The starting design is a 91-residue helical minibinder, modelled on a DUF3253 domain-containing protein from Cyclobacteriaceae. It lies mainly along its fourth helix, with some help from its first, against a surface built from target helices and loops. Everything said here about structure or binding is computed; none of it has been measured in a laboratory.

Target sequence: MSISIPSDHPHILADAIMEMCRVKKGESFCPSEVVKWIYPESWYHFMEEVTTEMMKLYQSGKIEVTQNHLPIPMEGIPKGEVRIKAKF

Starting design: SKRLYRKAKKILKNAPNGKEALEALLEALKTAKTEEERKKAMKKFAKKMIKLKKSPSPNDRKEYLRMLAVLNIIADYYGIDADEILEEVEQ

Predicted starting complex, target first:
Amino acid sequence: MSISIPSDHPHILADAIMEMCRVKKGESFCPSEVVKWIYPESWYHFMEEVTTEMMKLYQSGKIEVTQNHLPIPMEGIPKGEVRIKAKF
Amino acid sequence: SKRLYRKAKKILKNAPNGKEALEALLEALKTAKTEEERKKAMKKFAKKMIKLKKSPSPNDRKEYLRMLAVLNIIADYYGIDADEILEEVEQ
Repeated sequence: MSISIPSDHPHILADAIMEMCRVKKGESFCPSEVVKWIYPESWYHFMEEVTTEMMKLYQSGKIEVTQNHLPIPMEGIPKGEVRIKAKF
Repeated sequence: SKRLYRKAKKILKNAPNGKEALEALLEALKTAKTEEERKKAMKKFAKKMIKLKKSPSPNDRKEYLRMLAVLNIIADYYGIDADEILEEVEQ
């Protein structure tokens, strides 16, 4: 496992989350849809990374993340499946 | 490795621009003898990838993201800094 991740350009999953926000036009989606979109056969290996990038985007105010239609906490790792959607 | 290349090909299976660019990259990597030759081949791949980044077509932007994933996989395999490649191409 790499200890150091390169600069923002190789952060594929953050870019993929934001692109899926644009494609979904306000509809929500789950993090697994994002990784399946990029890595059709090995997507489950990236679930931890996509969740980390999701939390970064959420904490910076770029997306909404909910569970049972309620915003999740800004800190910690959510338990169970969550929904992502564009703030705008 | 041939397993790595097969994985990359599957990511770009239905990506006509990316598939063609990948085939050219893999051929160049088979004959490359130095890190600089490998970086040069990867820069050519990245240049094709960048053209899709801001396309009005959602399918092209999806192809860009898949090509970016492939670039990172191959760069990691060869110990090459993908950030360096992208910074030089995105000028």

In the starting model, binder Leu65 sits near the middle of the contact, against target Ile12's neighbors Asp15 and Ala16, and also Glu19 and Ile38. Around it, binder Leu68 and Asn72 touch target Ile12, Ala69 meets Tyr39, and Lys62 lies on Trp37. Arg66 bonds to the backbone of Trp37 and rests on Ile38. Two salt bridges flank this patch: binder Arg61 with target Glu19, and binder Lys10, on helix 1, with target Glu41. The site is thus a nonpolar strip with acidic residues near it.

Each question below compares a variant with the current lead, meaning the best design so far, which at first is the starting design. Try to answer before reading on.

I'm curious, and would appreciate your insight: does E87R + E90R, on helix 5 of the binder, leave the target bound more firmly than the current lead does?

Prediction: No, just as firmly. Neither glutamate has a steady target contact, and neither arginine gains one, although the modelled pose shifts. Reversing two charges probably matters little where the side chains don't engage the target. The mutations are not carried forward.

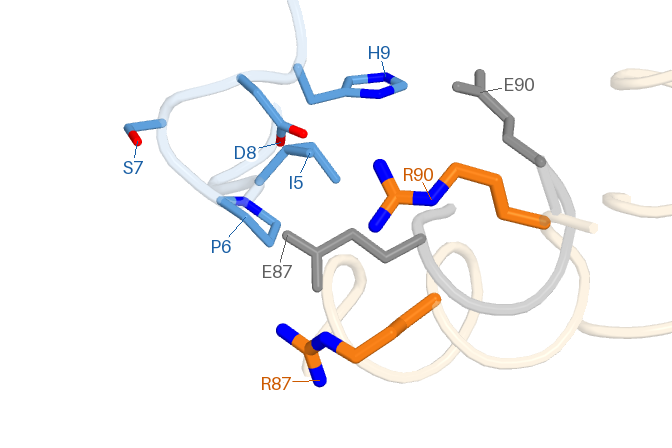
Close-up of E87R + E90R, with the old side chains in gray, the new ones in orange and target residues, including Pro6, Asp8 and His9, in blue. The close-ups each come from a single predicted structure, whose polar contacts are dashed; the description keeps to bonds found in a majority of the models.

Could you be kind and say whether, after L68M on helix 4, the binder attaches to the target better than before?

Prediction: Yes, it attaches better, by a plain margin. Leu68 sits against target Ile12, and Met68 does the same, while nearby Asn72 loses its own touch on Ile12. The listed contacts therefore don't account for the gain. Methionine keeps the position nonpolar, which at least suits Ile12. L68M is carried forward, and the current lead now has Met68.

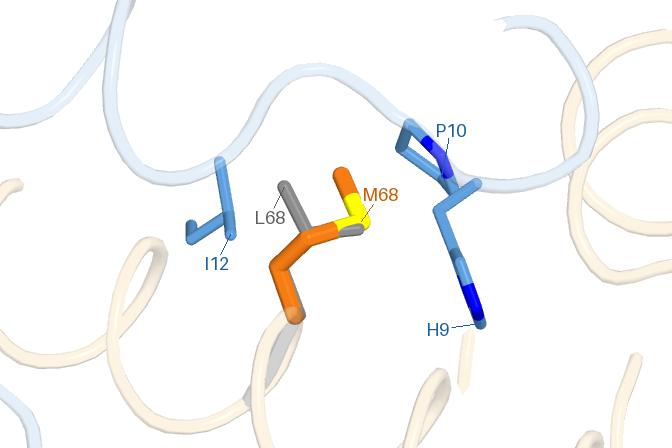
Close-up of L68M beside target residues His9, Pro10 and Ile12.

Classify the K7F + K10S variant, with both mutations on helix 1, as affinity-enhancing, affinity-reducing, or neutral toward the target.

Prediction: Affinity-enhancing, by a plain margin. Lys7 has no steady contact, whereas Phe7 settles against target Ile3, Tyr39 and Phe46. Lys10 gives up its salt bridge with target Glu41, and Ser10 keeps only a packing contact there. A likely reason is that an aromatic ring suits this nonpolar, partly aromatic patch well enough to outweigh the lost salt bridge, but the two mutations are not tested apart. Both are carried forward.

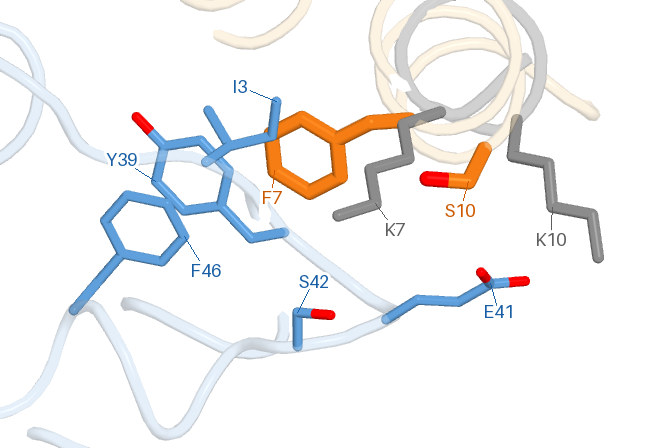
Close-up of K7F + K10S, with target residues Ile3, Tyr39, Glu41 and Phe46.

Could you give me your best estimate of whether M68R + A69M, on helix 4, strengthens, weakens or preserves binding to the target?

Prediction: Weakens, by this estimate, and by a large margin. On paper the new contacts look generous. Met68 touches only target Ile12, while Arg68 keeps that contact and adds a hydrogen bond to His11 and a salt bridge with Asp15. Ala69 rests on Tyr39, and Met69 reaches Ile12 as well. Among the losses is Leu65's contact with Ile12. Perhaps a charged chain at 68, a bulkier one at 69, or both disturb a nonpolar fit, but the contacts don't settle it. The current lead stays as it was.

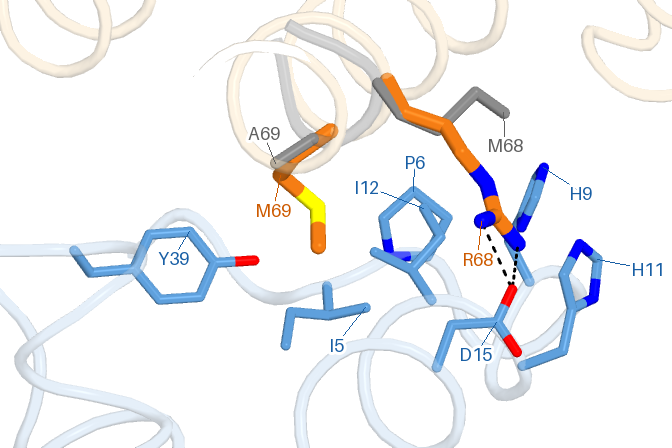
Close-up of M68R + A69M, with target residues His11, Ile12, Asp15 and Tyr39.

Would D83I, on helix 5, make the binder better?

Prediction: Probably not; it looks unchanged. Asp83 has no steady contact, while Ile83 lies against target Asp8, His9 and Pro10, and Asn72 also regains Ile12. The extra contact earns no predicted gain, perhaps because a nonpolar chain offers little to the charged Asp8. The mutation is not carried forward.

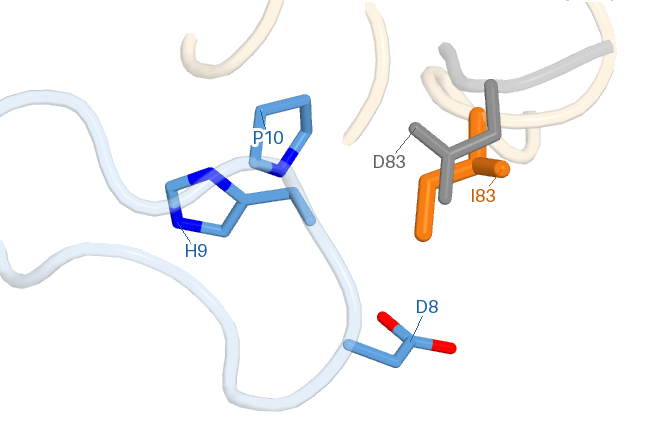
Close-up of D83I beside target residues Asp8, His9 and Pro10.

I'm curious whether L65V, in the middle of helix 4's contact surface, leaves the target bound more firmly than the current lead does. What is your view?

Prediction: No, less firmly, and by a large margin. Leu65 touches target Ile12, Asp15, Ala16, Glu19 and Ile38; Val65 keeps only the last three. Other contacts go too: Phe7 with Phe46, Ser10 with Glu41, and Arg61 with Glu19. A few new ones appear, including Pro58 with Val23, but they don't compensate in the prediction. The likely reason is that valine fills this central spot less completely. Leu65 stays.

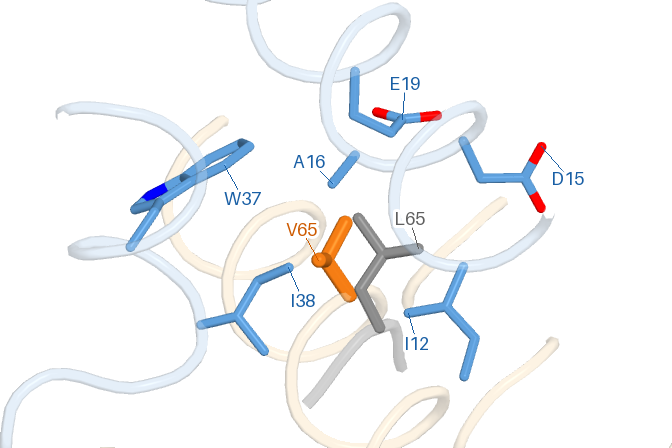
Close-up of L65V, with target residues Ile12, Asp15, Ala16, Glu19 and Ile38.

Could you kindly say whether, after L4Y + D76T, the binder attaches to the target better than before? Position 4 is on helix 1 and position 76 on helix 4.

Prediction: No, about as before. Leu4 has only a marginal contact with target Ile3, and Tyr4 has no steady one. Asp76 rests on Pro6, while Thr76 makes just faint contact with Ser4 and Pro6. Phe7 gains Ser42 and Leu65 loses Ile12. Both positions probably contribute little, though opposing effects could also cancel. Neither mutation is carried forward.

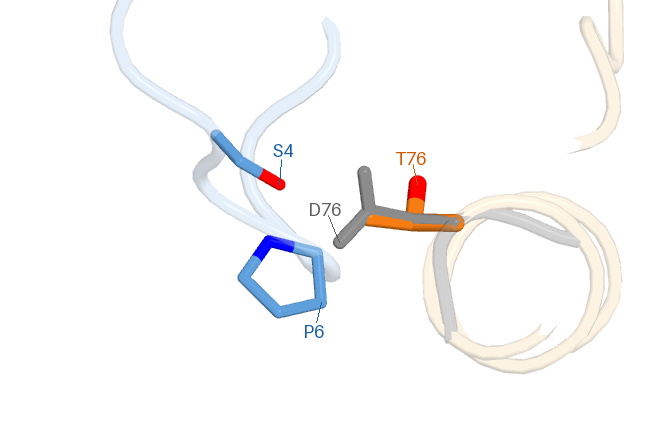
Close-up of D76T, one of the paired mutations, with target residues Ser4 and Pro6.

Classify the S10T variant, on helix 1, as affinity-enhancing, affinity-reducing, or neutral toward the target.

Prediction: Neutral. Ser10 sits against target Glu41, and Thr10 does the same. Both side chains are small, uncharged and hydroxyl-bearing, so the exchange probably changes little for Glu41. The current lead keeps Ser10.

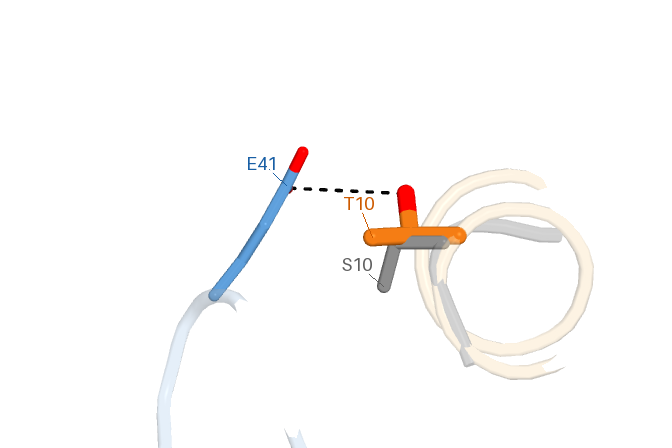
Close-up of S10T beside target residue Glu41.

What is your best estimate: does R3L + A69L strengthen, weaken or preserve binding to the target? Position 3 is near the start of helix 1, and position 69 is on helix 4.

Prediction: Weakens, by this estimate, and by a large margin. In the current lead, Arg3 touches and hydrogen-bonds to target Ser2, and Ala69 rests on Tyr39. The variant's placement on the target is too uncertain for its new contacts to be read. Leucine is larger than alanine and may crowd position 69, but the loss of Arg3 could also contribute. Both original residues stay.

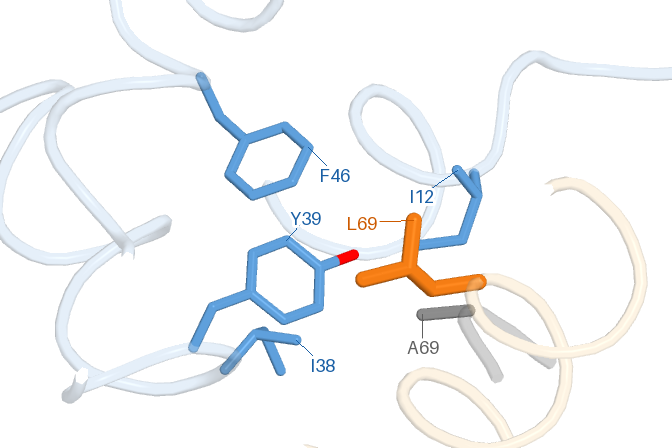
Close-up of A69L, one of the paired mutations, with target residues Ile12, Ile38, Tyr39 and Phe46.

Would M68T + I73V, both on helix 4, make the binder better?

Prediction: Probably not; it looks plainly worse. Met68 and Thr68 both touch target Ile12, while Ile73's marginal contact with Ile3 disappears in Val73. Threonine is smaller and more polar than methionine, so it probably gives Ile12 a poorer partner. The pairing leaves the share of each mutation open. The current lead keeps Met68 and Ile73.

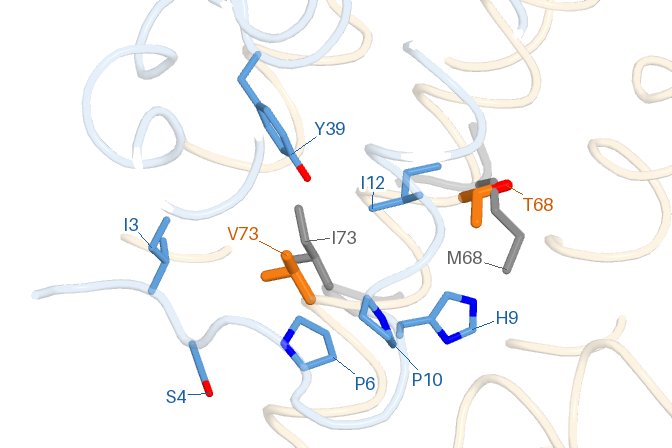
Close-up of M68T + I73V, with target residues Ile3, Pro10, Ile12 and Tyr39.

I'd appreciate your insight on whether R61K + N72V, also on helix 4, leaves the target bound more firmly than the current lead does.

Prediction: No, less firmly, by a plain margin. Arg61 touches target Glu19 and forms a salt bridge with it, despite lying near the like-charged Arg22; Lys61 keeps the touch but not the salt bridge. Asn72 contacts and hydrogen-bonds to His9, whereas Val72 turns to Pro6, Asp8 and Ile12. Leu65 also loses Glu19. The lost polar interactions are a plausible cause, but the result can't be assigned to either position. Neither mutation is carried forward.

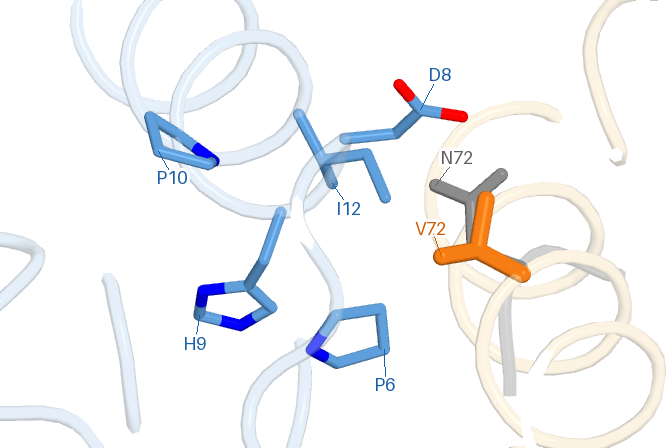
Close-up of N72V, one of the paired mutations, with target residues Pro6, Asp8, His9 and Ile12.

Could you say whether, after L65I on helix 4, the binder attaches to the target better than before?

Prediction: No, it attaches less well, and by a large margin. Ile65 keeps target Ala16, Glu19 and Ile38 but loses Ile12 and Asp15, the same two contacts that Val65 loses. Arg66 also leaves Ile38, and Asn72 leaves His9, while Ala69 gains Ile12. Isoleucine is about as large as leucine, so bulk alone can't be the explanation; the shape of the side chain probably matters here. Leu65 stays.

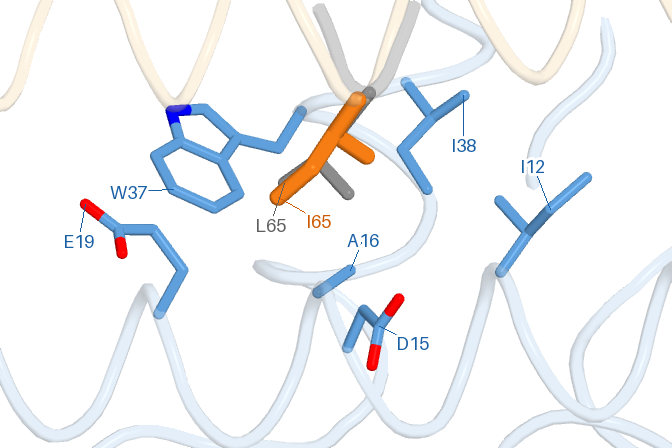
Close-up of L65I, with target residues Ile12, Asp15, Ala16, Glu19 and Ile38.

Classify the A69R + I73T variant, on helix 4, as affinity-enhancing, affinity-reducing, or neutral toward the target.

Prediction: Affinity-reducing, by a large margin. Ala69 meets only target Tyr39. Arg69 contacts Ile12, Tyr39 and Phe46, hydrogen-bonds to Tyr39 and forms a salt bridge with Glu49. Thr73 loses Ile73's marginal touch on Ile3. Yet the whole pose shifts, and Leu65 loses both Ile12 and Glu19. A long, charged chain probably doesn't fit where a small one sat, though the paired mutation may add to the loss. The current lead is unchanged.

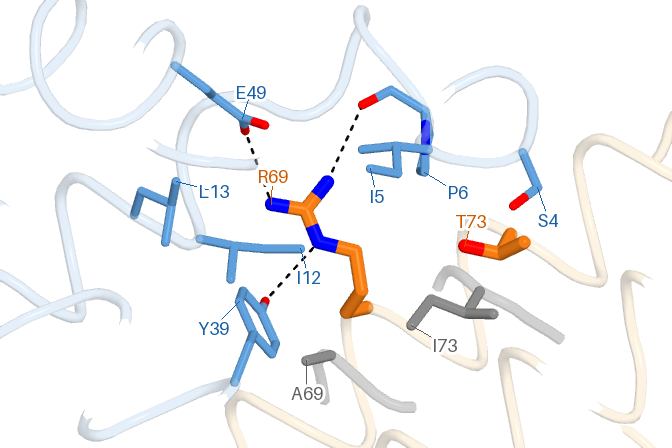
Close-up of A69R + I73T, with target residues Ile12, Tyr39 and Glu49.

Could you estimate whether K62Q + D83N, on helices 4 and 5, strengthens, weakens or preserves binding to the target?

Prediction: Strengthens, by this estimate, and by a plain margin. Lys62 lies against target Trp37; Gln62 does too, and its side chain adds a hydrogen bond to the Trp37 backbone. Asp83 has no steady contact, while the side chain of Asn83 bonds to the backbone of Asp8. Removing a negative charge close to Asp8 may also help. The two mutations are not separated, so the gain belongs to the pair. Both are carried forward.

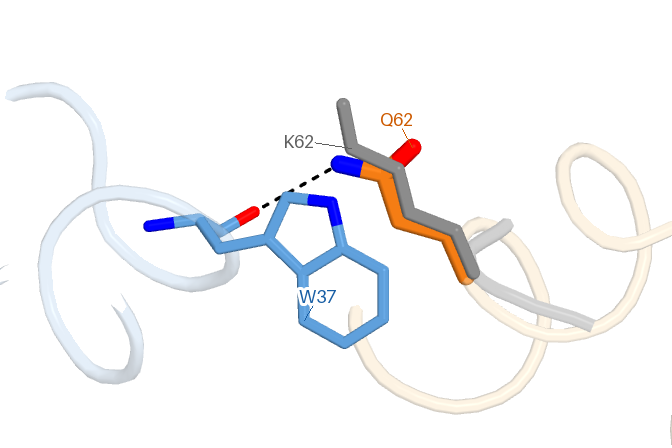
Close-up of K62Q, one of the paired mutations, beside target residue Trp37.

Would A15S, in a loop of the binder, make the binder better?

Prediction: Probably not; it looks plainly worse. Neither Ala15 nor Ser15 has a steady target contact, so the interface offers no explanation. An effect within the binder itself is possible, but nothing here shows one. Ala15 stays.

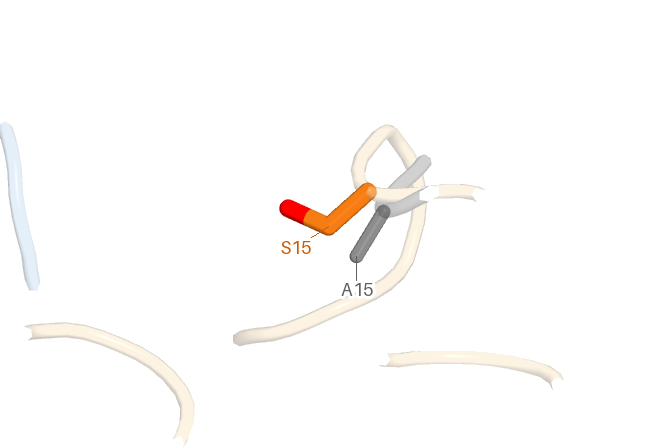
Close-up of A15S, with no target residue near enough to be drawn.

I'm curious, and would value your view: does L65I + D76S, on helix 4, leave the target bound more firmly than the current lead does?

Prediction: No, less firmly, and by a large margin. In this lead Leu65 touches target Asp15, Ala16, Glu19 and Ile38, and Ile65 again loses Asp15. Ser76 stays on Pro6, as Asp76 did. Arg66 loses Ile38 and Asn72 trades His9 for Pro6, while Gln62 gains a hydrogen bond to Trp37. Since L65I alone is also predicted to be far weaker in an earlier lead, it probably accounts for much of this loss. Neither mutation is carried forward.

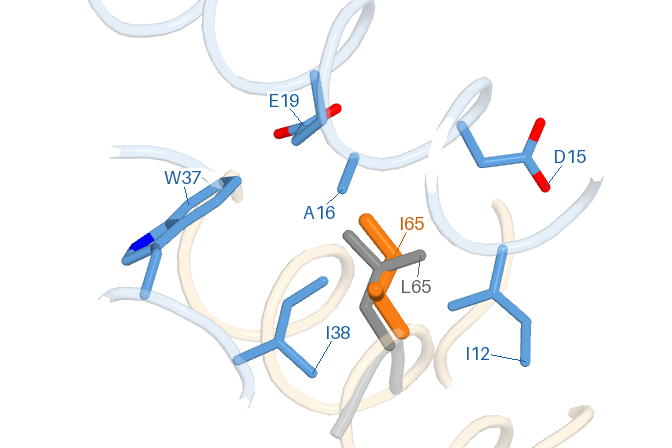
Close-up of L65I, one of the paired mutations, with target residues Ile12, Asp15, Ala16, Glu19 and Ile38.

Could you be kind and say whether, after Q62Y on helix 4, the binder attaches to the target better than before?

Prediction: No, it attaches less well, and by a large margin. Gln62 touches target Trp37 and bonds to its backbone. Tyr62 loses both interactions and sits against His9 in a shifted pose, while Leu65 loses Glu19 and Ile38. The bulky ring probably can't be accommodated where glutamine fits. Gln62 stays.

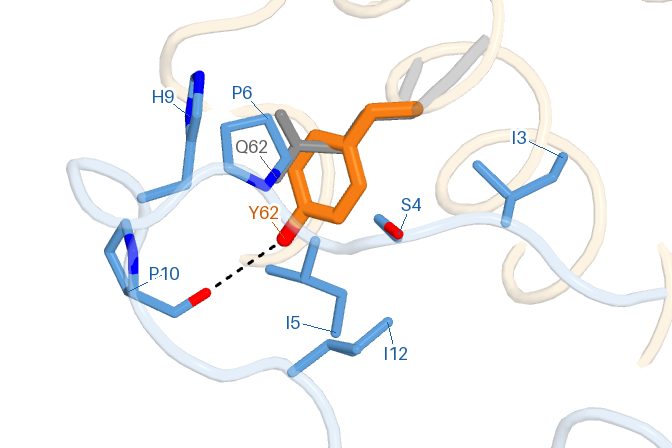
Close-up of Q62Y, with the old binder laid onto the new pose and target residues including Ile3, His9, Pro10 and Ile12.

The overall best design is therefore the starting design plus K7F, K10S, K62Q, L68M and D83N. It is predicted to bind far better than the start.

Final design: SKRLYRFAKSILKNAPNGKEALEALLEALKTAKTEEERKKAMKKFAKKMIKLKKSPSPNDRQEYLRMMAVLNIIADYYGIDANEILEEVEQ

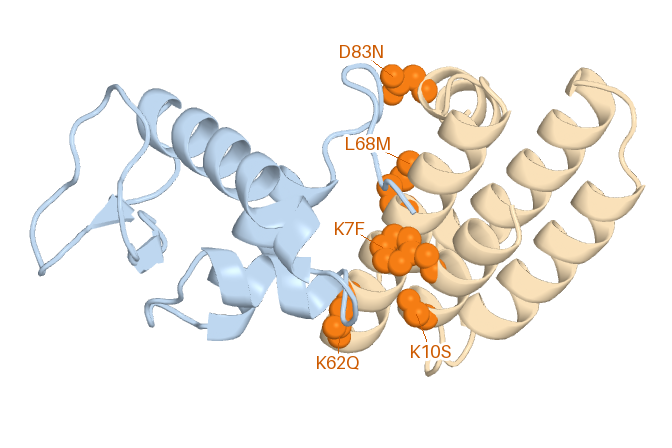
The whole final complex, with the target in pale blue, the binder in pale orange and the side chains that differ from the start as orange spheres.

What does this target want from a binder? The predictions favor a nonpolar center on helix 4 with polar partners around it. Position 65 gives the clearest lesson: leucine is favored, and both valine and isoleucine are predicted to cost a great deal. Position 68 favors methionine over leucine against target Ile12; arginine and threonine there both come with losses, though each was paired with another mutation. Position 69, facing Tyr39, seems to need something small like alanine, since every variant with methionine, leucine or arginine there falls far behind, again always in a pair.

At the edges, position 62 favors glutamine, which can reach the Trp37 backbone, and tyrosine should be avoided. Arginine at 61, opposite Glu19, and asparagine at 72, near His9, look worth keeping, although they were only changed together. On helix 1, phenylalanine at 7 suits the patch of Ile3, Tyr39 and Phe46, and a small hydroxyl residue at 10 is enough beside Glu41. At 83, asparagine can bond to the Asp8 backbone, while isoleucine brings contact without predicted benefit.

Two cautions remain. More contacts, even salt bridges, don't guarantee a stronger prediction, as the arginines at 68 and 69 show. And a position away from the target can still matter, as serine at 15 suggests.